# Designing a nanobody against acylphosphatase

The target was acylphosphatase from Hyphomicrobiales.

Target sequence: MRARATMVFRGVFAPESFAEFMRHRAARLSIAARPRRLEDARIEVEVEGDADLVDMFEMACSLGPLDCLVLDVERVGSEPGSRR

Starting nanobody, numbered sequentially along the chain: EVQLVESGGGLVQAGGSLRLSCAASGFTLSTDGADWYRQAPGKQRVVVASIVGSRWREYSNSVKGRFTISRDNAKNTVYLQMNSLKPEDTAVYYCAAWDNDGEPDPFDYWGQGTQVTVSS

Co-folded model of the target and the binder:
Amino acid sequence: MRARATMVFRGVFAPESFAEFMRHRAARLSIAARPRRLEDARIEVEVEGDADLVDMFEMACSLGPLDCLVLDVERVGSEPGSRR
Amino acid sequence: EVQLVESGGGLVQAGGSLRLSCAASGFTLSTDGADWYRQAPGKQRVVVASIVGSRWREYSNSVKGRFTISRDNAKNTVYLQMNSLKPEDTAVYYCAAWDNDGEPDPFDYWGQGTQVTVSS
Repeated sequence: MRARATMVFRGVFAPESFAEFMRHRAARLSIAARPRRLEDARIEVEVEGDADLVDMFEMACSLGPLDCLVLDVERVGSEPGSRR
Repeated sequence: EVQLVESGGGLVQAGGSLRLSCAASGFTLSTDGADWYRQAPGKQRVVVASIVGSRWREYSNSVKGRFTISRDNAKNTVYLQMNSLKPEDTAVYYCAAWDNDGEPDPFDYWGQGTQVTVSS
């Protein structure tokens, strides 16, 4: 079953480190992950792929790399075309 | 009110270059992001380049090393520099940009598209 969602991570980030972490995990899980916002306190990524693998991606990113602290994660939108 | 205006498309010989522009009005292309998509005849629209924040840039494998995305905040414009063009780059190119405006669900805005045709 495919899923498409935007994940919003809040915390304390090294944005490029987190983006590289996301890229690596998405590649290993064969899901698409497209960063939409990369800031010190907030990361947004659009993801698409098998629903179970998207769930694994979220779990992995909630732990994050050692130089990032993830305090919260939220999914918004679960269908294509949730954009304005 | 919100508008993206694409320009720079046209006909070019293989090996040539084009620079596409995507000028925004009605919102600011600050540290938010923008994508360039393309749609070849009979194909799905696919992303070819993305710029997010100040330094993060990504490219599809088919254009990596040939295309460069950039942004000029003073002109509120995103560019796609396309070098070493090939006939398979022939497509309608679309700009999409988003302004999160603090919302959890980011919003995209789309241009009308600009045709790029690469002759052999």

Every structure described here, and every gain, loss or lack of change, was estimated by computation rather than measured.

## CDR3 and its neighbouring loops

Round 1 made two substitutions in the binder's CDR3, W98Y and N100R, and the variant scored below the starting design. Neither molecule could be placed reliably on the target, so no contacts explained the drop. The starting design remained the current lead.

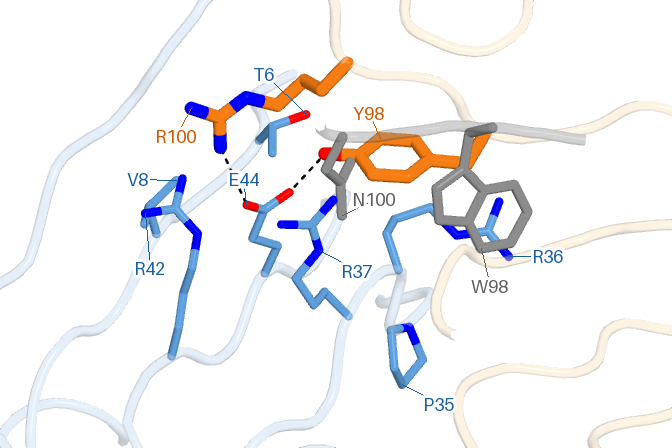
W98Y and N100R with target residues including R36, R37 and E44, with old side chains gray, new ones orange and the target's residues blue. The close-ups each come from a single predicted structure, whose polar contacts are dashed; the text goes by what most predictions agree on, which may be fewer bonds.

In round 2, G33A in CDR1 and E103D in CDR3 gave a better predicted binder, which became the current lead. The nanobody now had a defined position: A33 lay against the target's strand residue R36, and their backbones shared a hydrogen bond. D103 made no lasting contact. Alanine restricts the backbone more than glycine and may have steadied this pairing, although the two substitutions were not tested separately.

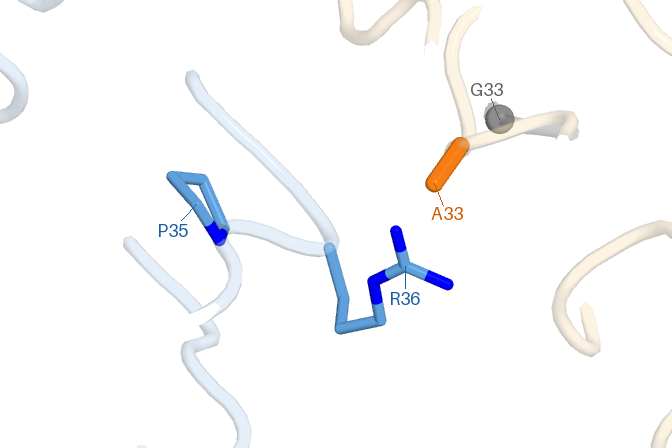
G33A beside the target's P35 and R36.

Round 3 combined S54K in CDR2 with P104H in CDR3 and scored far above the current lead, so both were kept. S54 had grazed the target's E16 and P104 had rested on its V76, yet neither replacement held a steady contact. Instead, the binder's P106 settled onto target T6 and V76. Removing one proline may have let the loop seat the other, but that is an inference from a paired change.

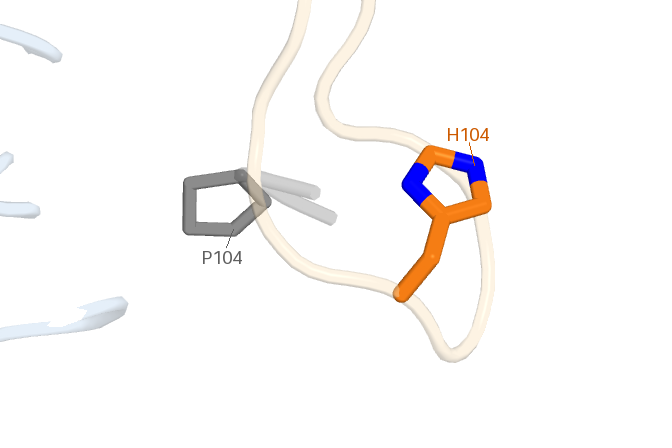
P104H, with the old binder laid onto the new pose and no target residue near enough to draw.

The CDR3 substitutions D101I and P106N, in round 4, were predicted to be very harmful and were dropped. Isoleucine could not keep the salt bridge from D101 to target R37. Polar N106 only brushed the surface, where proline had fitted against target T6 and V76. The binder's N100 also lost its hold on target E44, and its D108 came near the like-charged target E46. Either substitution could have driven the decline.

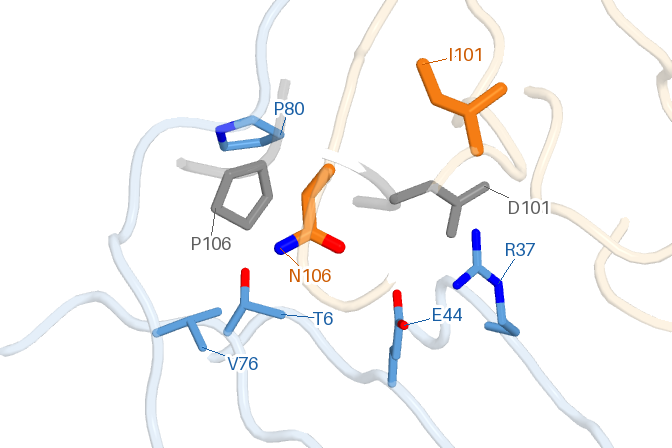
P106N and D101I with the target's T6, R37, E44, V76 and P80.

## Around the target's helix and strands

Round 5 introduced D35Q in CDR1 with V52Q and W56A in CDR2, producing a far poorer predicted binder that was discarded. In the current lead, D35 formed salt bridges with target R34 and R36, and V52 lay along the target strand from P35 to L38. W56 spanned the target's helix (E16, A19, E20, R23) and strand (P35, L38). The variant had no dependable placement, plausibly because a charge and two hydrophobic surfaces were removed at once.

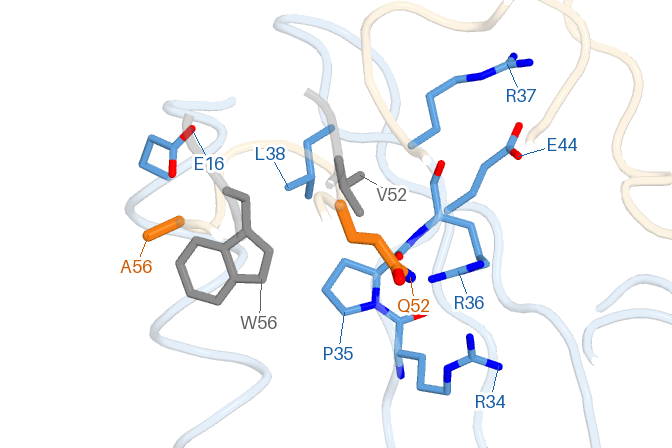
V52Q and W56A, with the variant laid onto the earlier design's pose, near target E16, R34 to L38, and E44.

E58R, alone in round 6, scored far below the current lead and was rejected. The binder's E58, in CDR2, had only skimmed target P35, yet with arginine there the complex was no longer well defined. So light a contact did not explain the loss. One possibility is that a long, positive side chain was unwelcome near the target's R23.

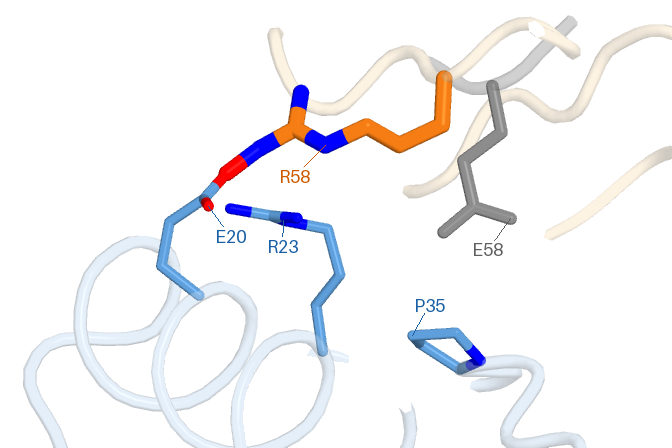
E58R with the target's E20, R23 and P35.

Round 7 paired D32W in CDR1 with N100M in CDR3, and together they were predicted to be harmless. W32 leaned on target R37, giving up the aspartate's salt bridge but also removing a negative charge near target E39. M100 lost the hydrogen bond to target E44, while still lying against it and reaching target V76. Gains and losses may have cancelled, and the current lead was unchanged.

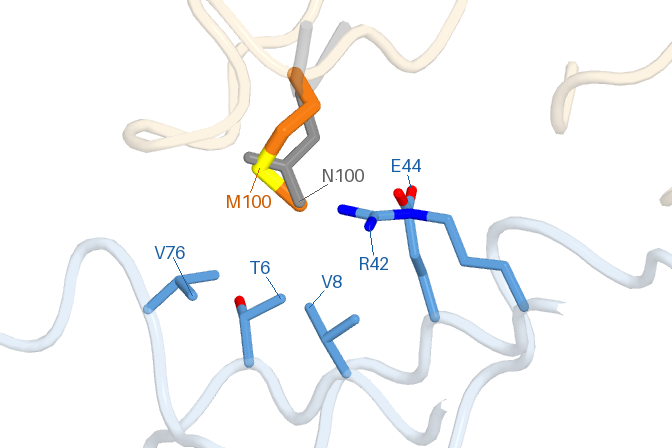
N100M among the target's T6, V8, R42, E44 and V76.

In round 8, the CDR2 substitution R55S was predicted to be helpful and was carried forward. Despite its complementary charge, arginine had made only glancing contact with E16 on the target's helix. Serine formed hydrogen bonds to that glutamate, including through the backbone. A short polar residue apparently suited the spacing better than a long charged one.

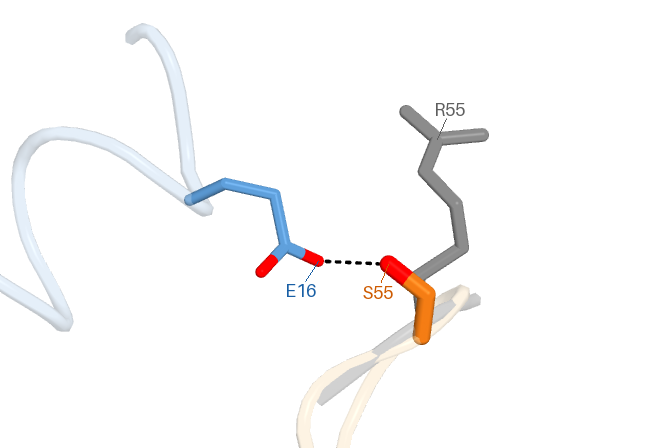
R55S next to the target's E16.

## The strand face around the target's R36 and E44

Round 9 brought V52I in CDR2 together with N100D and P106T in CDR3, and the variant scored far below the current lead. I52 covered the same target stretch as valine, P35 to L38, and the binder's E58 closed onto target P35. The larger changes lay in CDR3. D100 left target E44 for a salt bridge with target R37, as a new negative charge might be expected to do. T106 lost proline's seat on target T6 and V76, and the binder's W98 lost its hydrogen bond to target E44. The new salt bridge evidently did not compensate, and the variant was set aside.

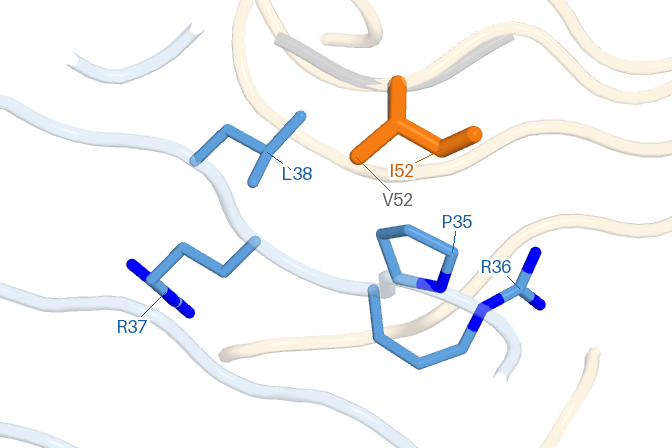
V52I against the target's P35, R36, R37 and L38.

With T31G in CDR1 and W98Y in CDR3, round 10 scored about level with the current lead, which stayed in place. T31 had only a faint contact with target E39 to lose. Tyrosine preserved much of tryptophan's role, resting on target R36 and hydrogen bonding to target E44, while exchanging close contact with the target's T6 for its E44. The salt bridge between binder D108 and target R84 disappeared without an evident net cost.

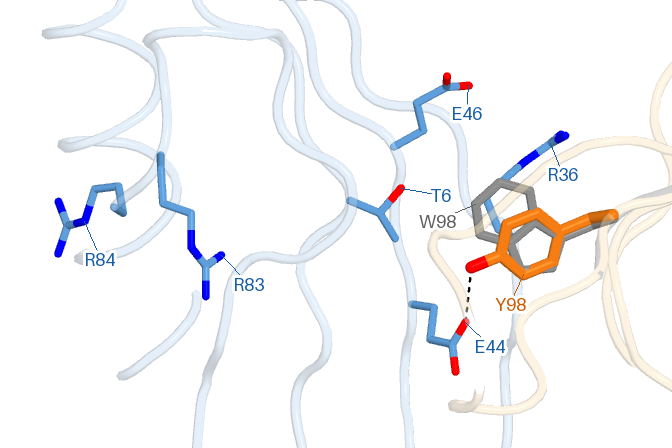
W98Y with target residues including T6, R36, E44 and R84.

Round 11 combined D32Q, V52I and W98Y, one in each CDR, and yielded a better predicted binder that became the current lead. Neutral Q32 lay against target R37, without the former salt bridge or the like charge near target E39. I52 and Y98 made the contacts seen in rounds 9 and 10. Again the binder's E58 met target P35, and its D108 parted from target R84. Relief of repulsion and a fuller hydrophobic fit may both have contributed, but no substitution was isolated. The result did suggest that the trouble in round 9 had come from CDR3.

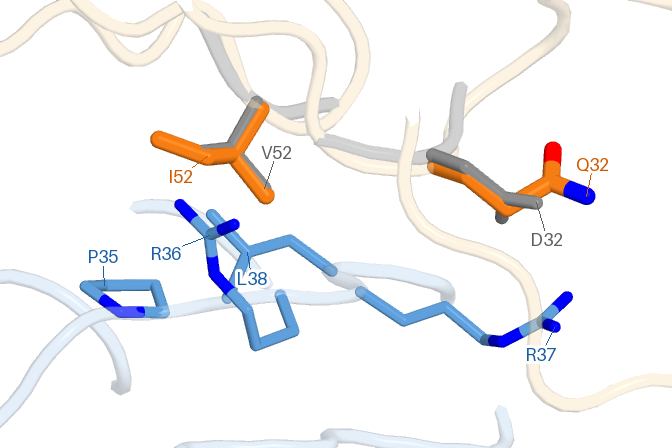
V52I and D32Q along the target strand from P35 to L38.

## The centre and rim of the interface

D105E, in round 12, was predicted to be harmless but brought no gain and was not adopted. Both acidic residues at this CDR3 position sat against G77 in a target loop, so the extra methylene seemed to matter little.

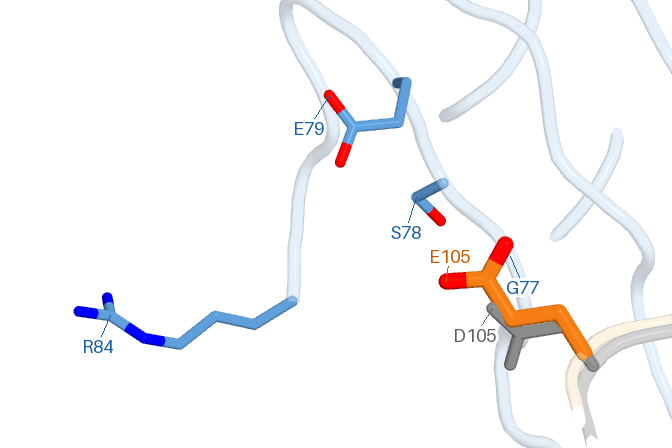
D105E near the target's G77, S78, E79 and R84.

In round 13, T31G in CDR1 and P106A in CDR3 made a poorer predicted binder, and neither was kept. In the current lead, T31 now hydrogen bonded to target E39, and glycine lost that bond. Alanine only grazed target T6 and G77, where the proline ring had nestled against target T6 and V76. The binder's Q32 also came away from target R37. Every variant that replaced P106 had fared worse, which suggested a preference for proline, although each carried other substitutions.

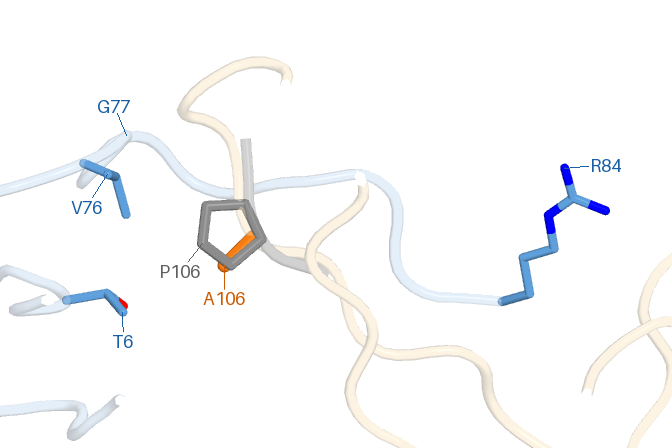
P106A with the target's T6, V76, G77 and R84.

Round 14 tested Y98S alone in CDR3, and it was predicted to be very harmful. Serine kept a hydroxyl but lacked the ring that had lain against target R36 and E44, and the hydrogen bond to E44 was gone. The binder shifted, losing the contact of Q32 with target R37, the backbone bond from A33 to target R36, and the hydrogen bond from N100 to target E44. A large aromatic residue here thus appeared to support contacts in both CDR1 and CDR3. Y98 was retained.

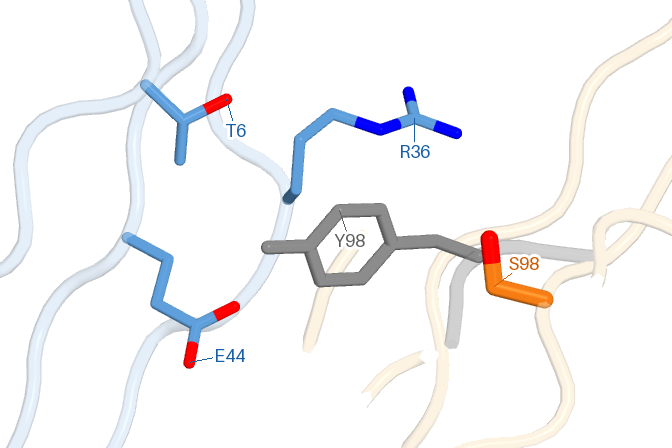
Y98S with the target's T6, R36 and E44.

S50R and S55E in CDR2, with D108G in CDR3, scored far below the current lead in round 15 and were discarded. S50 had lightly touched target R36, S55 had hydrogen bonded to target E16, and D108 had brushed target R36 and R83. The variant could not be positioned with confidence. It may have suffered from setting arginine beside arginine and glutamate beside glutamate, though the three effects could not be separated.

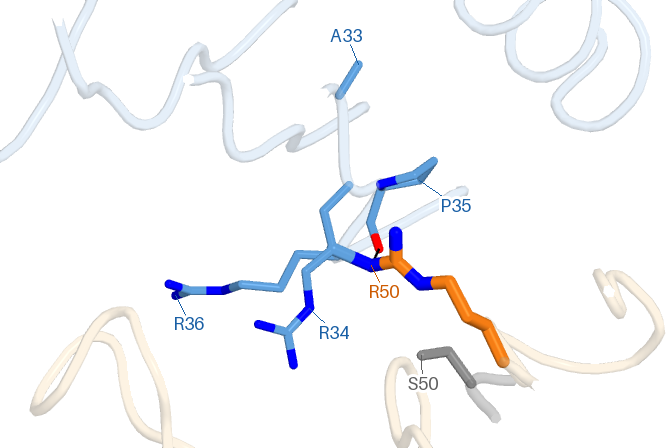
S50R beside the target's A33, R34, P35 and R36.

In round 16, H104Y in CDR3 gave a poorer predicted binder, so histidine stayed. H104 had rested against R84 in a target loop, whereas tyrosine found no stable contact, perhaps because its larger ring fitted less well. A new salt bridge between binder D103 and target R10 did not make up the difference.

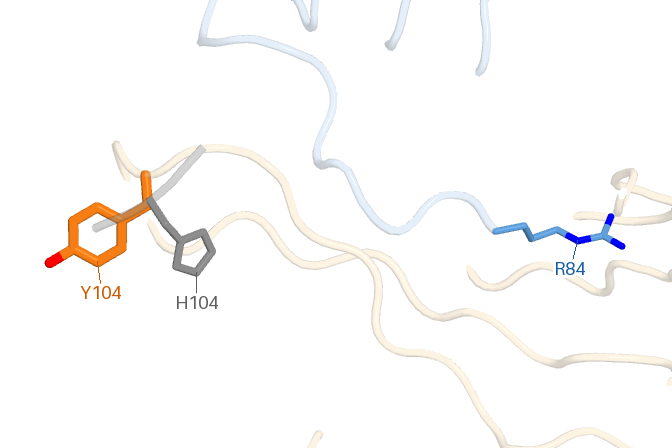
H104Y with the target's R84.

## The whole interface

The best design overall came from round 11 and scored far above the start, with a confidently predicted interface. It carried D32Q, G33A, V52I, S54K, R55S, W98Y, E103D and P104H.

Final sequence: EVQLVESGGGLVQAGGSLRLSCAASGFTLSTQAADWYRQAPGKQRVVVASIIGKSWREYSNSVKGRFTISRDNAKNTVYLQMNSLKPEDTAVYYCAAYDNDGDHDPFDYWGQGTQVTVSS

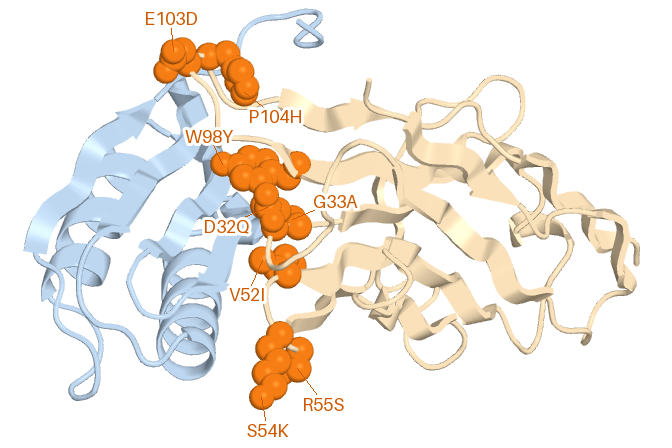
The final complex, with the target pale blue, the binder pale orange and the side chains that differ from the start as orange spheres.

The predictions favored a binder built around the target's arginine-rich strand, R34 to L38. A small A33 paired with its backbone, acidic D35 and D101 met its arginines, and framework Y37 hydrogen bonded to target R34. Valine or isoleucine at binder position 52 covered the same strand, while position 32 needed no charge. Toward the target's helix, the favored design placed a bulky aromatic W56, and a short polar S55 at target E16.

In CDR3, the predictions favored tyrosine or tryptophan at 98, lying on target R36 and hydrogen bonding to target E44. They also favored an uncharged residue at 100, histidine over tyrosine at 104, and proline at 106 against target T6 and V76. Single substitutions argued against serine at binder position 98 and arginine at 55 or 58. Combined substitutions argued, less directly, against removing D35, W56, D101 or P106, and against placing like charges opposite the target's E16, R36 or E44.